The target was a DUF6894 family protein from Rhizobium, possibly a single domain of it: MSTTRCGRFFFNIRSEQDLIRDYSGSVLPDIETAISAALVGGLQIRPDAGCLRHPQQFEITSEDGKLVAIVPIDY

The starting binder was a nanobody (VHH) of 117 residues: QLQLVESGGGLVQAGGSLRLSCTASGSILAQGWFRQGPGKEREFVAYIVVSGGLTYYADSVKGRFTISRDNAKNTLYLQMNSLKSEDTAVYYCAAVEKKDLDVSRVWGKGTRVTVSS

Structure prediction before any mutation:
């Protein structure tokens, strides 16, 4: 049962020197699902949103604050 | 080094079908298809997560295309039905790998699909 291994993952977004933090997080069954959510979510992020060069990557952290994956945002 | 080998492209009449294949040479988390039509930006087509088999489709192909994997062969398939001229593109296989913390996407060379009227 994937629910017995569920964890909360936080999808922080790095843009140049800025880090936009996800303070809520999402409860997901495993890290592979979290990585996949970031990949799909990244497809919806425009590379030239406003004045930013473009968002570069998700930095996924687990509930204990540990960085568990760095997922690039590209189209 | 992870490598992707695509096949299955060709010329097909509108309304017809094609099946694309993509075999990966190493361990991957997810695989998918993107396409680039003449004069257009590359666009997402479909994606499948190896763990659990979750799939995602672009709205433009929902109901017509089916993505699947043979995990034993490490091979991705795209069944394309009811093809339209706007489906004409080079189709690129993409695979997702993780090394330590870093997730990266590796691209195939592409396979051309031409849909004629």
């Amino acid at each position: 049962m994937s629910t017995t291994r569920c964890g909360r993952f936080f999808f922080n977004i790095r843009s140049e020197q800025d880090l936009i933090r996800d303070y809520s997080g999402s409860v997901l069954p495993d890290i592979e699902t979290a990585i996949s959510a970031a990949l799909v979510g990244g497809l919806q992020i425009r590379p030239d949103a406003g004045c930013l060069r473009h968002p570069q990557q998700f930095e996924i952290t687990s509930e204990d604050g540990k960085l568990v994956a760095i997922v690039p945002i590209d189209y | 080094q992870l490598q992707l080998v695509e096949s299955g492209g060709g010329l097909v009449q509108a309304g017809g079908s094609l099946r694309l294949s993509c075999t990966a040479s190493g361990s991957i988390l997810a695989q998918g298809w993107f396409r680039q039509g003449p004069g257009k930006e590359r666009e997402f087509v479909a994606y499948i997560v190896v763990s659990g088999g979750l799939t995602y489709y672009a709205d433009s192909v929902k109901g017509r295309f089916t993505i699947s994997r043979d995990n034993a062969k490490n091979t991705l398939y795209l069944q394309m039905n009811s093809l339209k001229s706007e489906d004409t593109a080079v189709y690129y296989c993409a695979a997702v790998e993780k090394k330590d913390l870093d997730v990266s996407r590796v691209w195939g060379k592409g396979t051309r699909v031409t849909v004629s009227s």

The site had three parts on the target: a helical face (I31, E32, I35, S36, L39, V40 and L43), strand residues (Q57 and V68 through P72), and the loop residues L67, D74 and Y75. All structures and binding outcomes were computed, not measured. Numbering is sequential along each chain and follows no antibody scheme. Each round modified the best design so far, called the parent, and was compared with it.

Round 1 combined Y47R and V49P. Binder Y47 lay against target L39 and V40, while V49 only grazed target S36. With the pair applied, predicted binding went down. R47 reached target V40 and hydrogen-bonded to the L39 backbone, but P49 found no lasting partner, and binder F34 and F44 lost target L43. Either the missing aromatic ring or the backbone constraint of proline could have disturbed the fit to the helix.

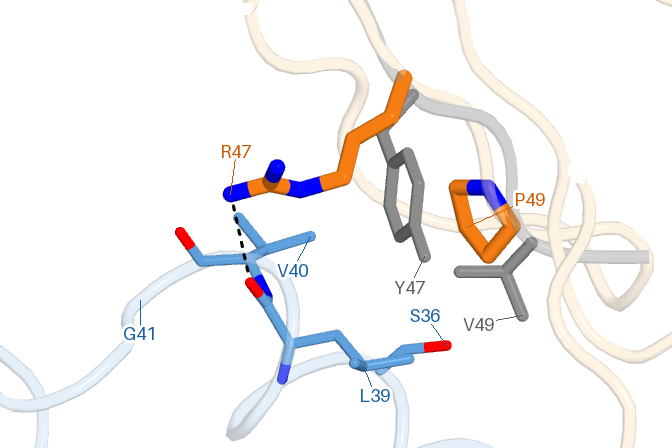
Y47R and V49P beside target S36, L39, V40 and G41, with old side chains in gray, new ones in orange and target residues in blue. These views use one predicted model apiece and draw its polar contacts as dashes; the text follows the consensus of the predictions, so the two can differ.

Round 2 modeled L101I, at a leucine that touched target L67, V68 and I70 and shared a backbone hydrogen bond with I70. The substitution appeared to enhance predicted binding and was carried forward. I101 kept the same contacts, while binder K98 lost its hold on target V68 and A69. The contacts did not explain the gain, although a beta-branched residue may favor the extended backbone needed to pair with a strand.

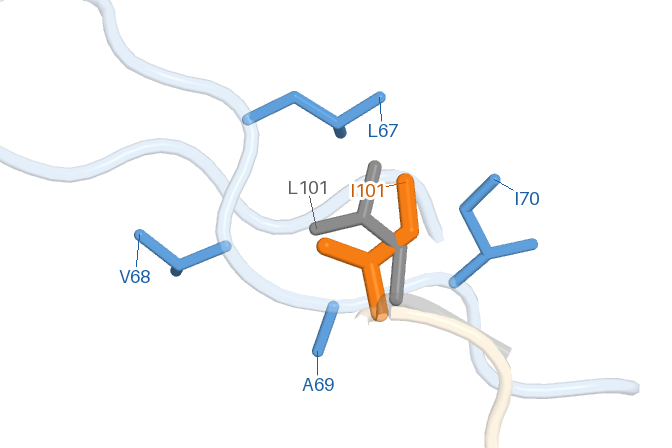
L101I beside target L67, V68, A69 and I70.

Round 3 made V96D, where the valine rested on target L39. Carrying it, the binder was predicted to be stronger than the parent, and it became the new parent. D96 still touched L39, and new packing joined binder Y47 to target L43, binder V49 to target S36 and binder V103 to target P72. V49 lost target E32, and V103 lost its packing against target I70. The aspartate formed no salt bridge with the target, so the benefit may have come from the surrounding interface settling differently.

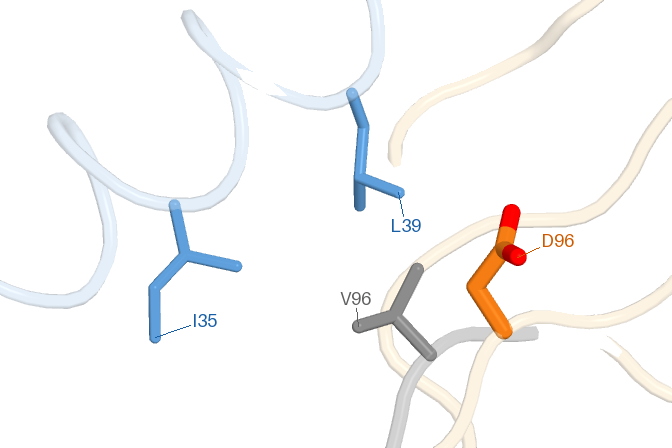
V96D beside target I35 and L39.

Round 4 paired V49Y with K98F, at positions that touched target S36 and I35, respectively. Built from the parent, this variant was by far the weaker binder in the prediction. It could not be placed reliably on the target. Large rings may have crowded the helix, but neither substitution could be blamed individually.

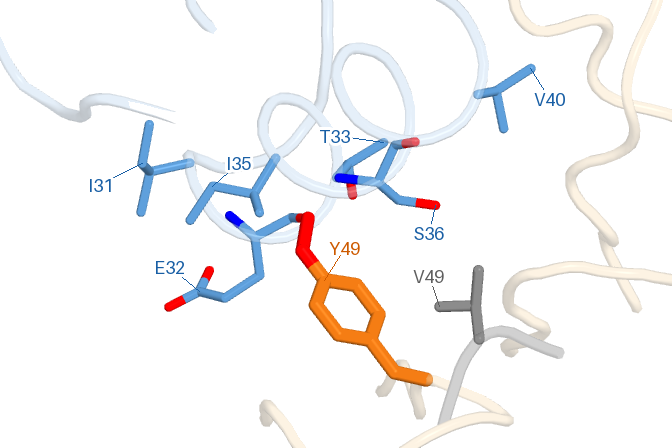
V49Y with target I31, E32, T33, I35, S36 and V40.

Round 5 tried Y56R, replacing a tyrosine that leaned on target V40. With this substitution, binding was expected to be comparable, and the parent was retained. R56 also lay against V40, which suggested that the aliphatic part of arginine could stand in for the ring.

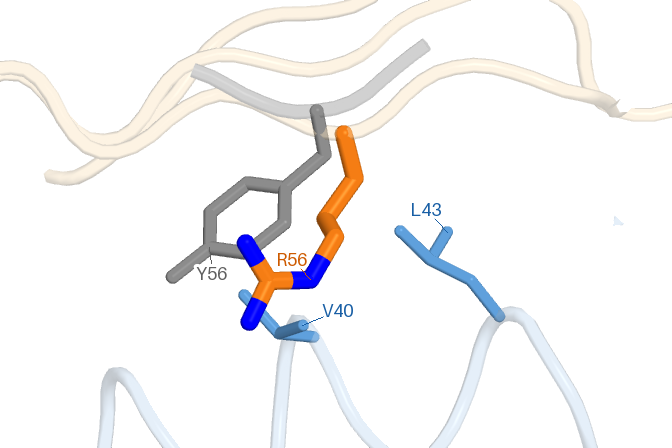
Y56R beside target V40 and L43.

Round 6 made K98G, removing a side chain that packed against target I35. When it was applied, computed binding fell. G98 had no consistent contact with the target. The lysine's carbon chain had probably supplied useful cover for I35, and glycine may also have loosened the binder loop.

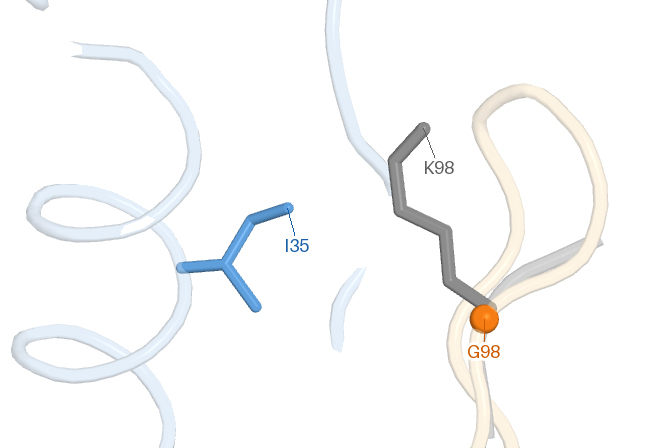
K98G beside target I35.

Round 7 modeled R105K, at an arginine that hydrogen-bonded to the backbone of target D74. The change appeared to impair predicted binding. K105 only brushed D74, binder W107 lost its hydrogen bond to that residue, and binder Y47 came away from target L39 and V40. Positive charge alone seemed insufficient, perhaps because lysine lacks the broad, flat hydrogen-bonding group of arginine.

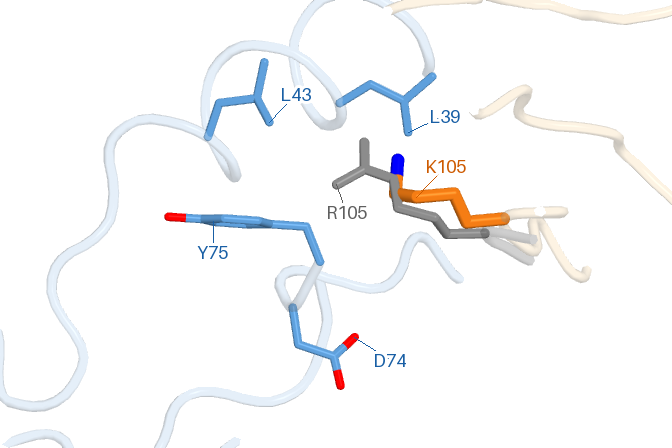
R105K with target L39, L43, D74 and Y75.

Round 8 combined Y56F and D96F, whose parent residues touched target V40 and L39, respectively. Carrying both, the binder was predicted to be much weaker than the parent. The phenylalanines kept those contacts, but binder R105 and W107 lost their hydrogen bonds to target D74. Added bulk at 96 might have displaced that end of the binder loop, though a cost from losing the hydroxyl at 56 could not be excluded.

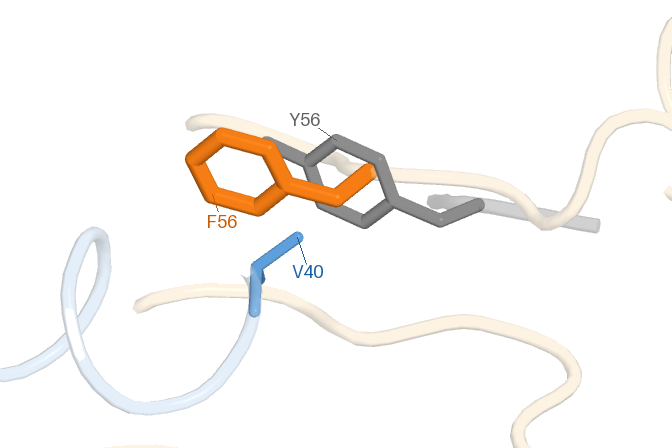
Y56F beside target V40.

Round 9 made Y47N, at the tyrosine that spanned target L39, V40 and L43. Set against the parent, the variant was modeled as a far weaker binder. The pose shifted, leaving N47 in marginal contact with target S36. Binder L29 gained target I35, but binder F34, V49 and V103 lost their packing against target Y75, S36 and P72, respectively. A short polar side chain probably could not cover this hydrophobic patch and keep the binder oriented.

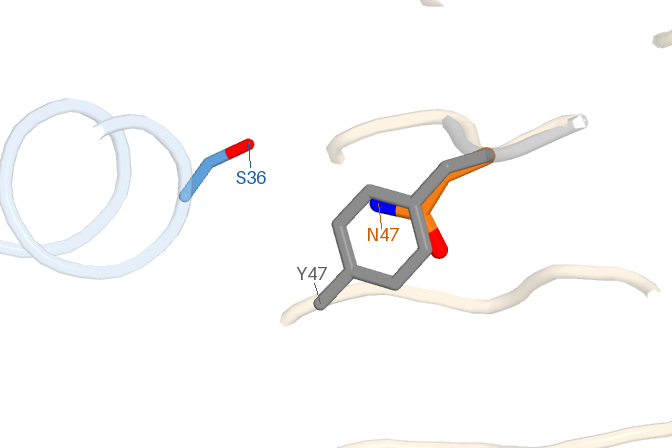
Y47N near target S36, with the parent laid onto the variant's pose.

Round 10 joined Y47L to R105N, changing both the ring over target L39, V40 and L43 and the arginine bonded to the target D74 backbone. With these substitutions, binding was expected to be much poorer. No dependable pose emerged. Shortening both side chains plausibly weakened the hold on the helix and the terminal loop together, but their effects were not separated.

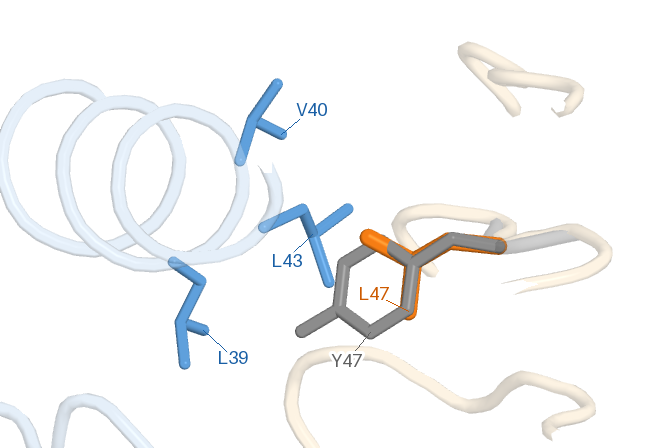
Y47L beside target L39, V40 and L43, with the variant laid onto the parent's pose.

Round 11 tried R105Y, exchanging the hydrogen-bond donor to the target D74 backbone for an aromatic residue. When it was applied, predicted binding dropped sharply. The complex was too uncertain for contacts to be assigned. Tyrosine can donate a hydrogen bond, but its rigid, uncharged ring was probably a poor match for this acidic end of the target.

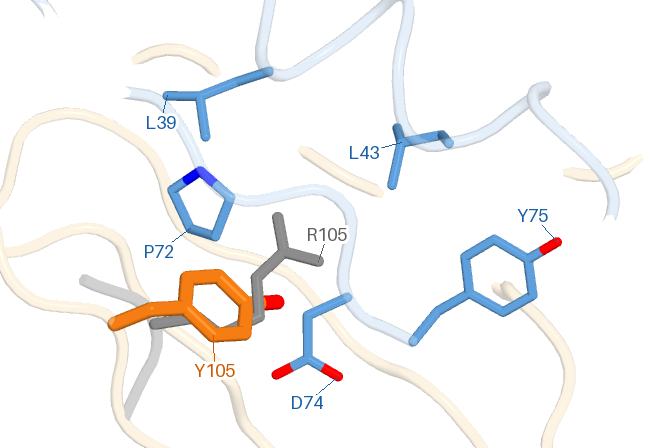
R105Y with target L39, L43, P72, D74 and Y75, the variant laid onto the parent's pose.

Round 12 modeled R105M, putting a long, flexible, neutral side chain in place of the same arginine at target D74. It appeared to impair predicted binding severely. Again the binder had no reliable placement. Together with the lysine and tyrosine results, this suggested that the position needed arginine's combination of reach, charge and hydrogen-bond geometry.

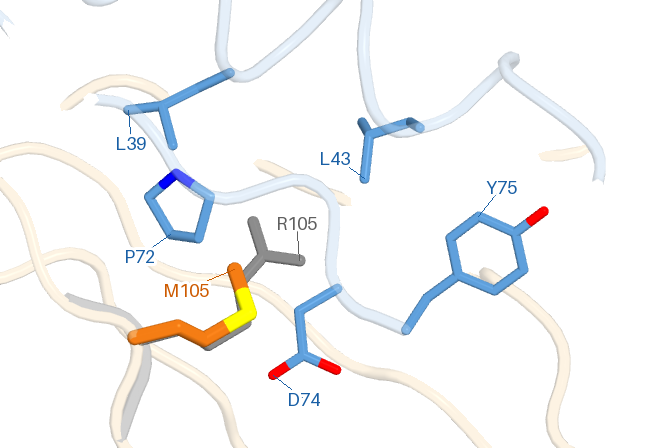
R105M with target L39, L43, P72, D74 and Y75, the variant laid onto the parent's pose.

Round 13 paired S51R with D96F. Binder S51 had no regular target partner, and D96 touched target L39. Carrying the pair, the binder was computed to be weaker than the parent. R51 formed salt bridges with target D30 and E32, and F96 touched target L39 and P72. Binder F34 moved from target Y75 to D74. Binder R105 traded its hydrogen bond with the D74 backbone for packing and a salt bridge, while binder W107 lost its bond to D74. Those same hydrogen bonds had vanished with D96F in round 8, hinting that they mattered more than the added salt bridges, although D96F was never tested alone.

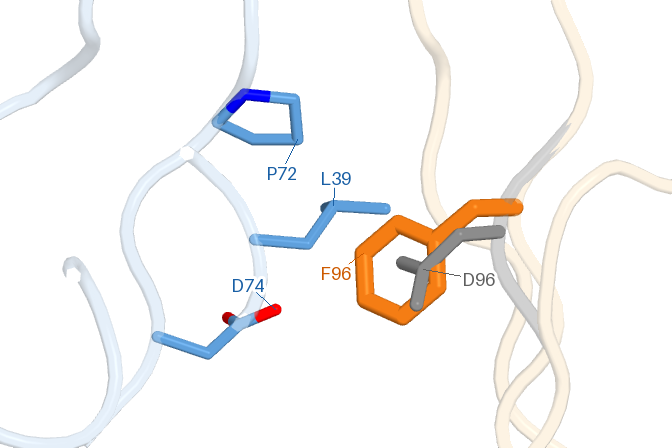
D96F beside target L39, P72 and D74.

Round 14 combined K98R and D102R. Binder K98 lay against target I35, and D102 scarcely reached target I70. Built from the parent, the variant was the stronger predicted binder, and both substitutions were carried forward. R98 kept I35 and added a salt bridge to target E32, R102 packed against I70, and binder R105 gained packing against target D74. Arginine's ability to lie along a hydrophobic residue while reaching an acid offered a plausible explanation, but the credit could not be divided between the positions.

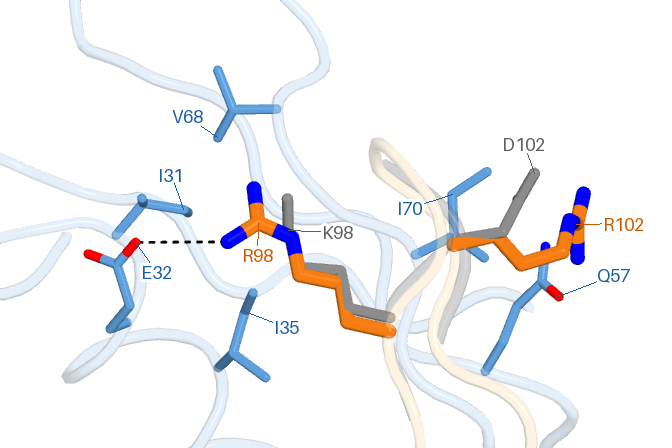
K98R and D102R with target I31, E32, I35, Q57, V68 and I70.

Round 15 made Y47W and V103Y. Binder Y47 covered target L39, V40 and L43, while V103 touched target V71 and P72 and shared a backbone hydrogen bond with I70. With both made, binding was expected to be far poorer. W47 retained only L43. Y103 kept the backbone bond and touched target I35, A69, I70 and V71, but binder L29 lost target L39 and binder R98 lost target I35. The larger rings may have pushed their neighbors away from the helix.

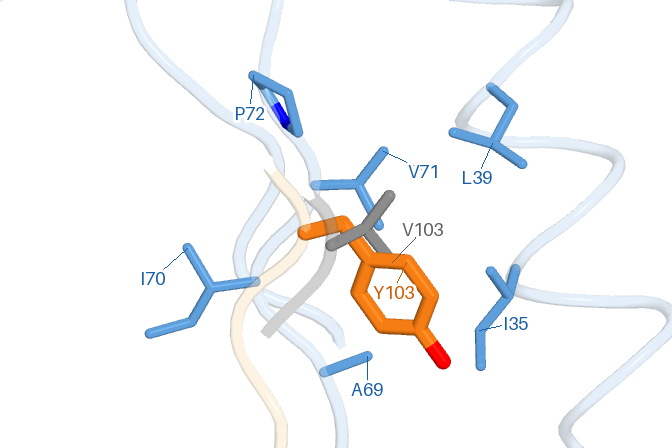
V103Y with target I35, L39, A69, I70, V71 and P72.

Round 16 tried S104Y, at a serine that just skimmed target P72. When it was applied, predicted binding stayed about level, and the parent was kept. Y104 made no persistent target contact, so its ring probably pointed away from the interface.

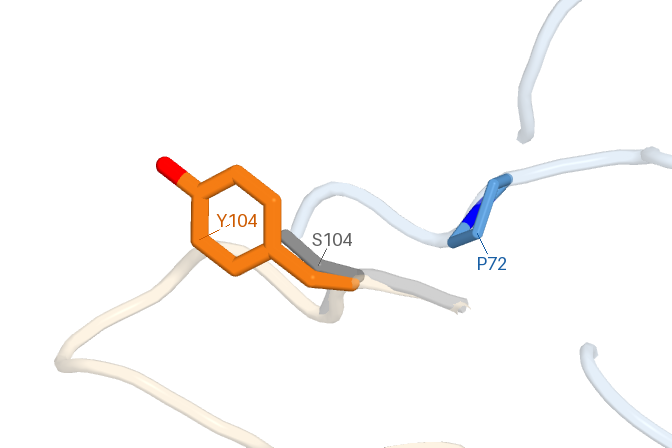
S104Y near target P72.

Round 17 modeled V49M with R102F. Binder V49 lightly touched target S36 and V40, and R102 rested on target I70. The pair appeared to leave predicted binding essentially unaffected and was not adopted. M49 packed against S36 and F102 against I70, while binder I101 lost its packing against I70. Gains and losses may have canceled, or both positions may simply have tolerated these side chains.

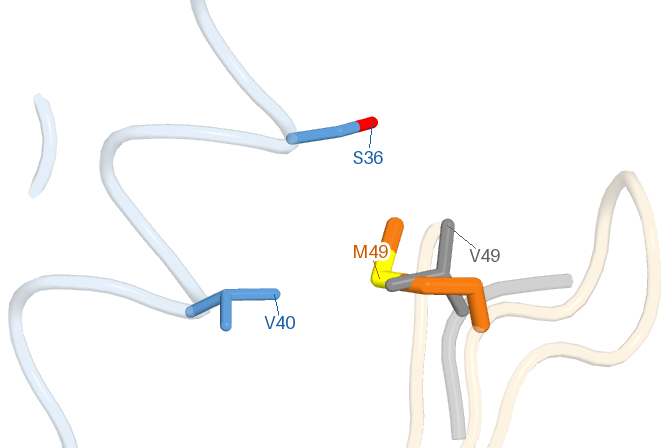
V49M beside target S36 and V40.

The best design was the round 14 variant, which carried V96D, K98R, L101I and D102R: QLQLVESGGGLVQAGGSLRLSCTASGSILAQGWFRQGPGKEREFVAYIVVSGGLTYYADSVKGRFTISRDNAKNTLYLQMNSLKSEDTAVYYCAADERKDIRVSRVWGKGTRVTVSS

It was predicted to bind far better than the starting nanobody, and its complex was modeled with confidence.

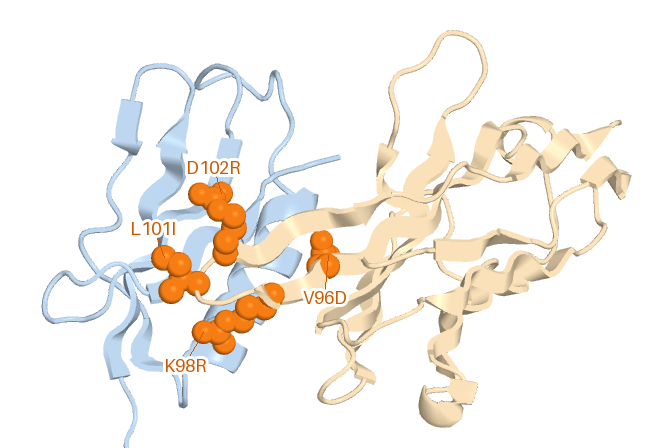
The whole final complex, with the target in pale blue, the binder in pale orange and side chains that differ from the start as orange spheres.

The predictions favored a binder that held the target's helix, strand and terminal loop together. On the helix, they favored tyrosine at binder position 47 over target L39, V40 and L43, supported by binder L29, F34, F44 and Y56. They preferred aspartate to valine at binder 96, and a long basic side chain at 98 that could cover target I35 and reach E32. Along the strand, they favored the beta-branched binder residues I101 and V103, with their backbones bonded to target I70, and a side chain at 102 large enough to rest on I70. At the terminal loop, they favored arginine at binder 105, which along with binder W107 hydrogen-bonded to target D74, while binder F34 and R42 held target Y75.

Binder positions 56 and 104 seemed to offer room for variation. The predictions disfavored every replacement tried for binder Y47 or R105, although only asparagine was tested alone at 47, and they disfavored glycine at 98. Larger aromatic residues at binder 49, 96, 98 and 103 also fared poorly, with the caveat that each came with another substitution. Extra packing or salt bridges did not appear to pay when the existing hold on the helix or the hydrogen bonds to target D74 gave way.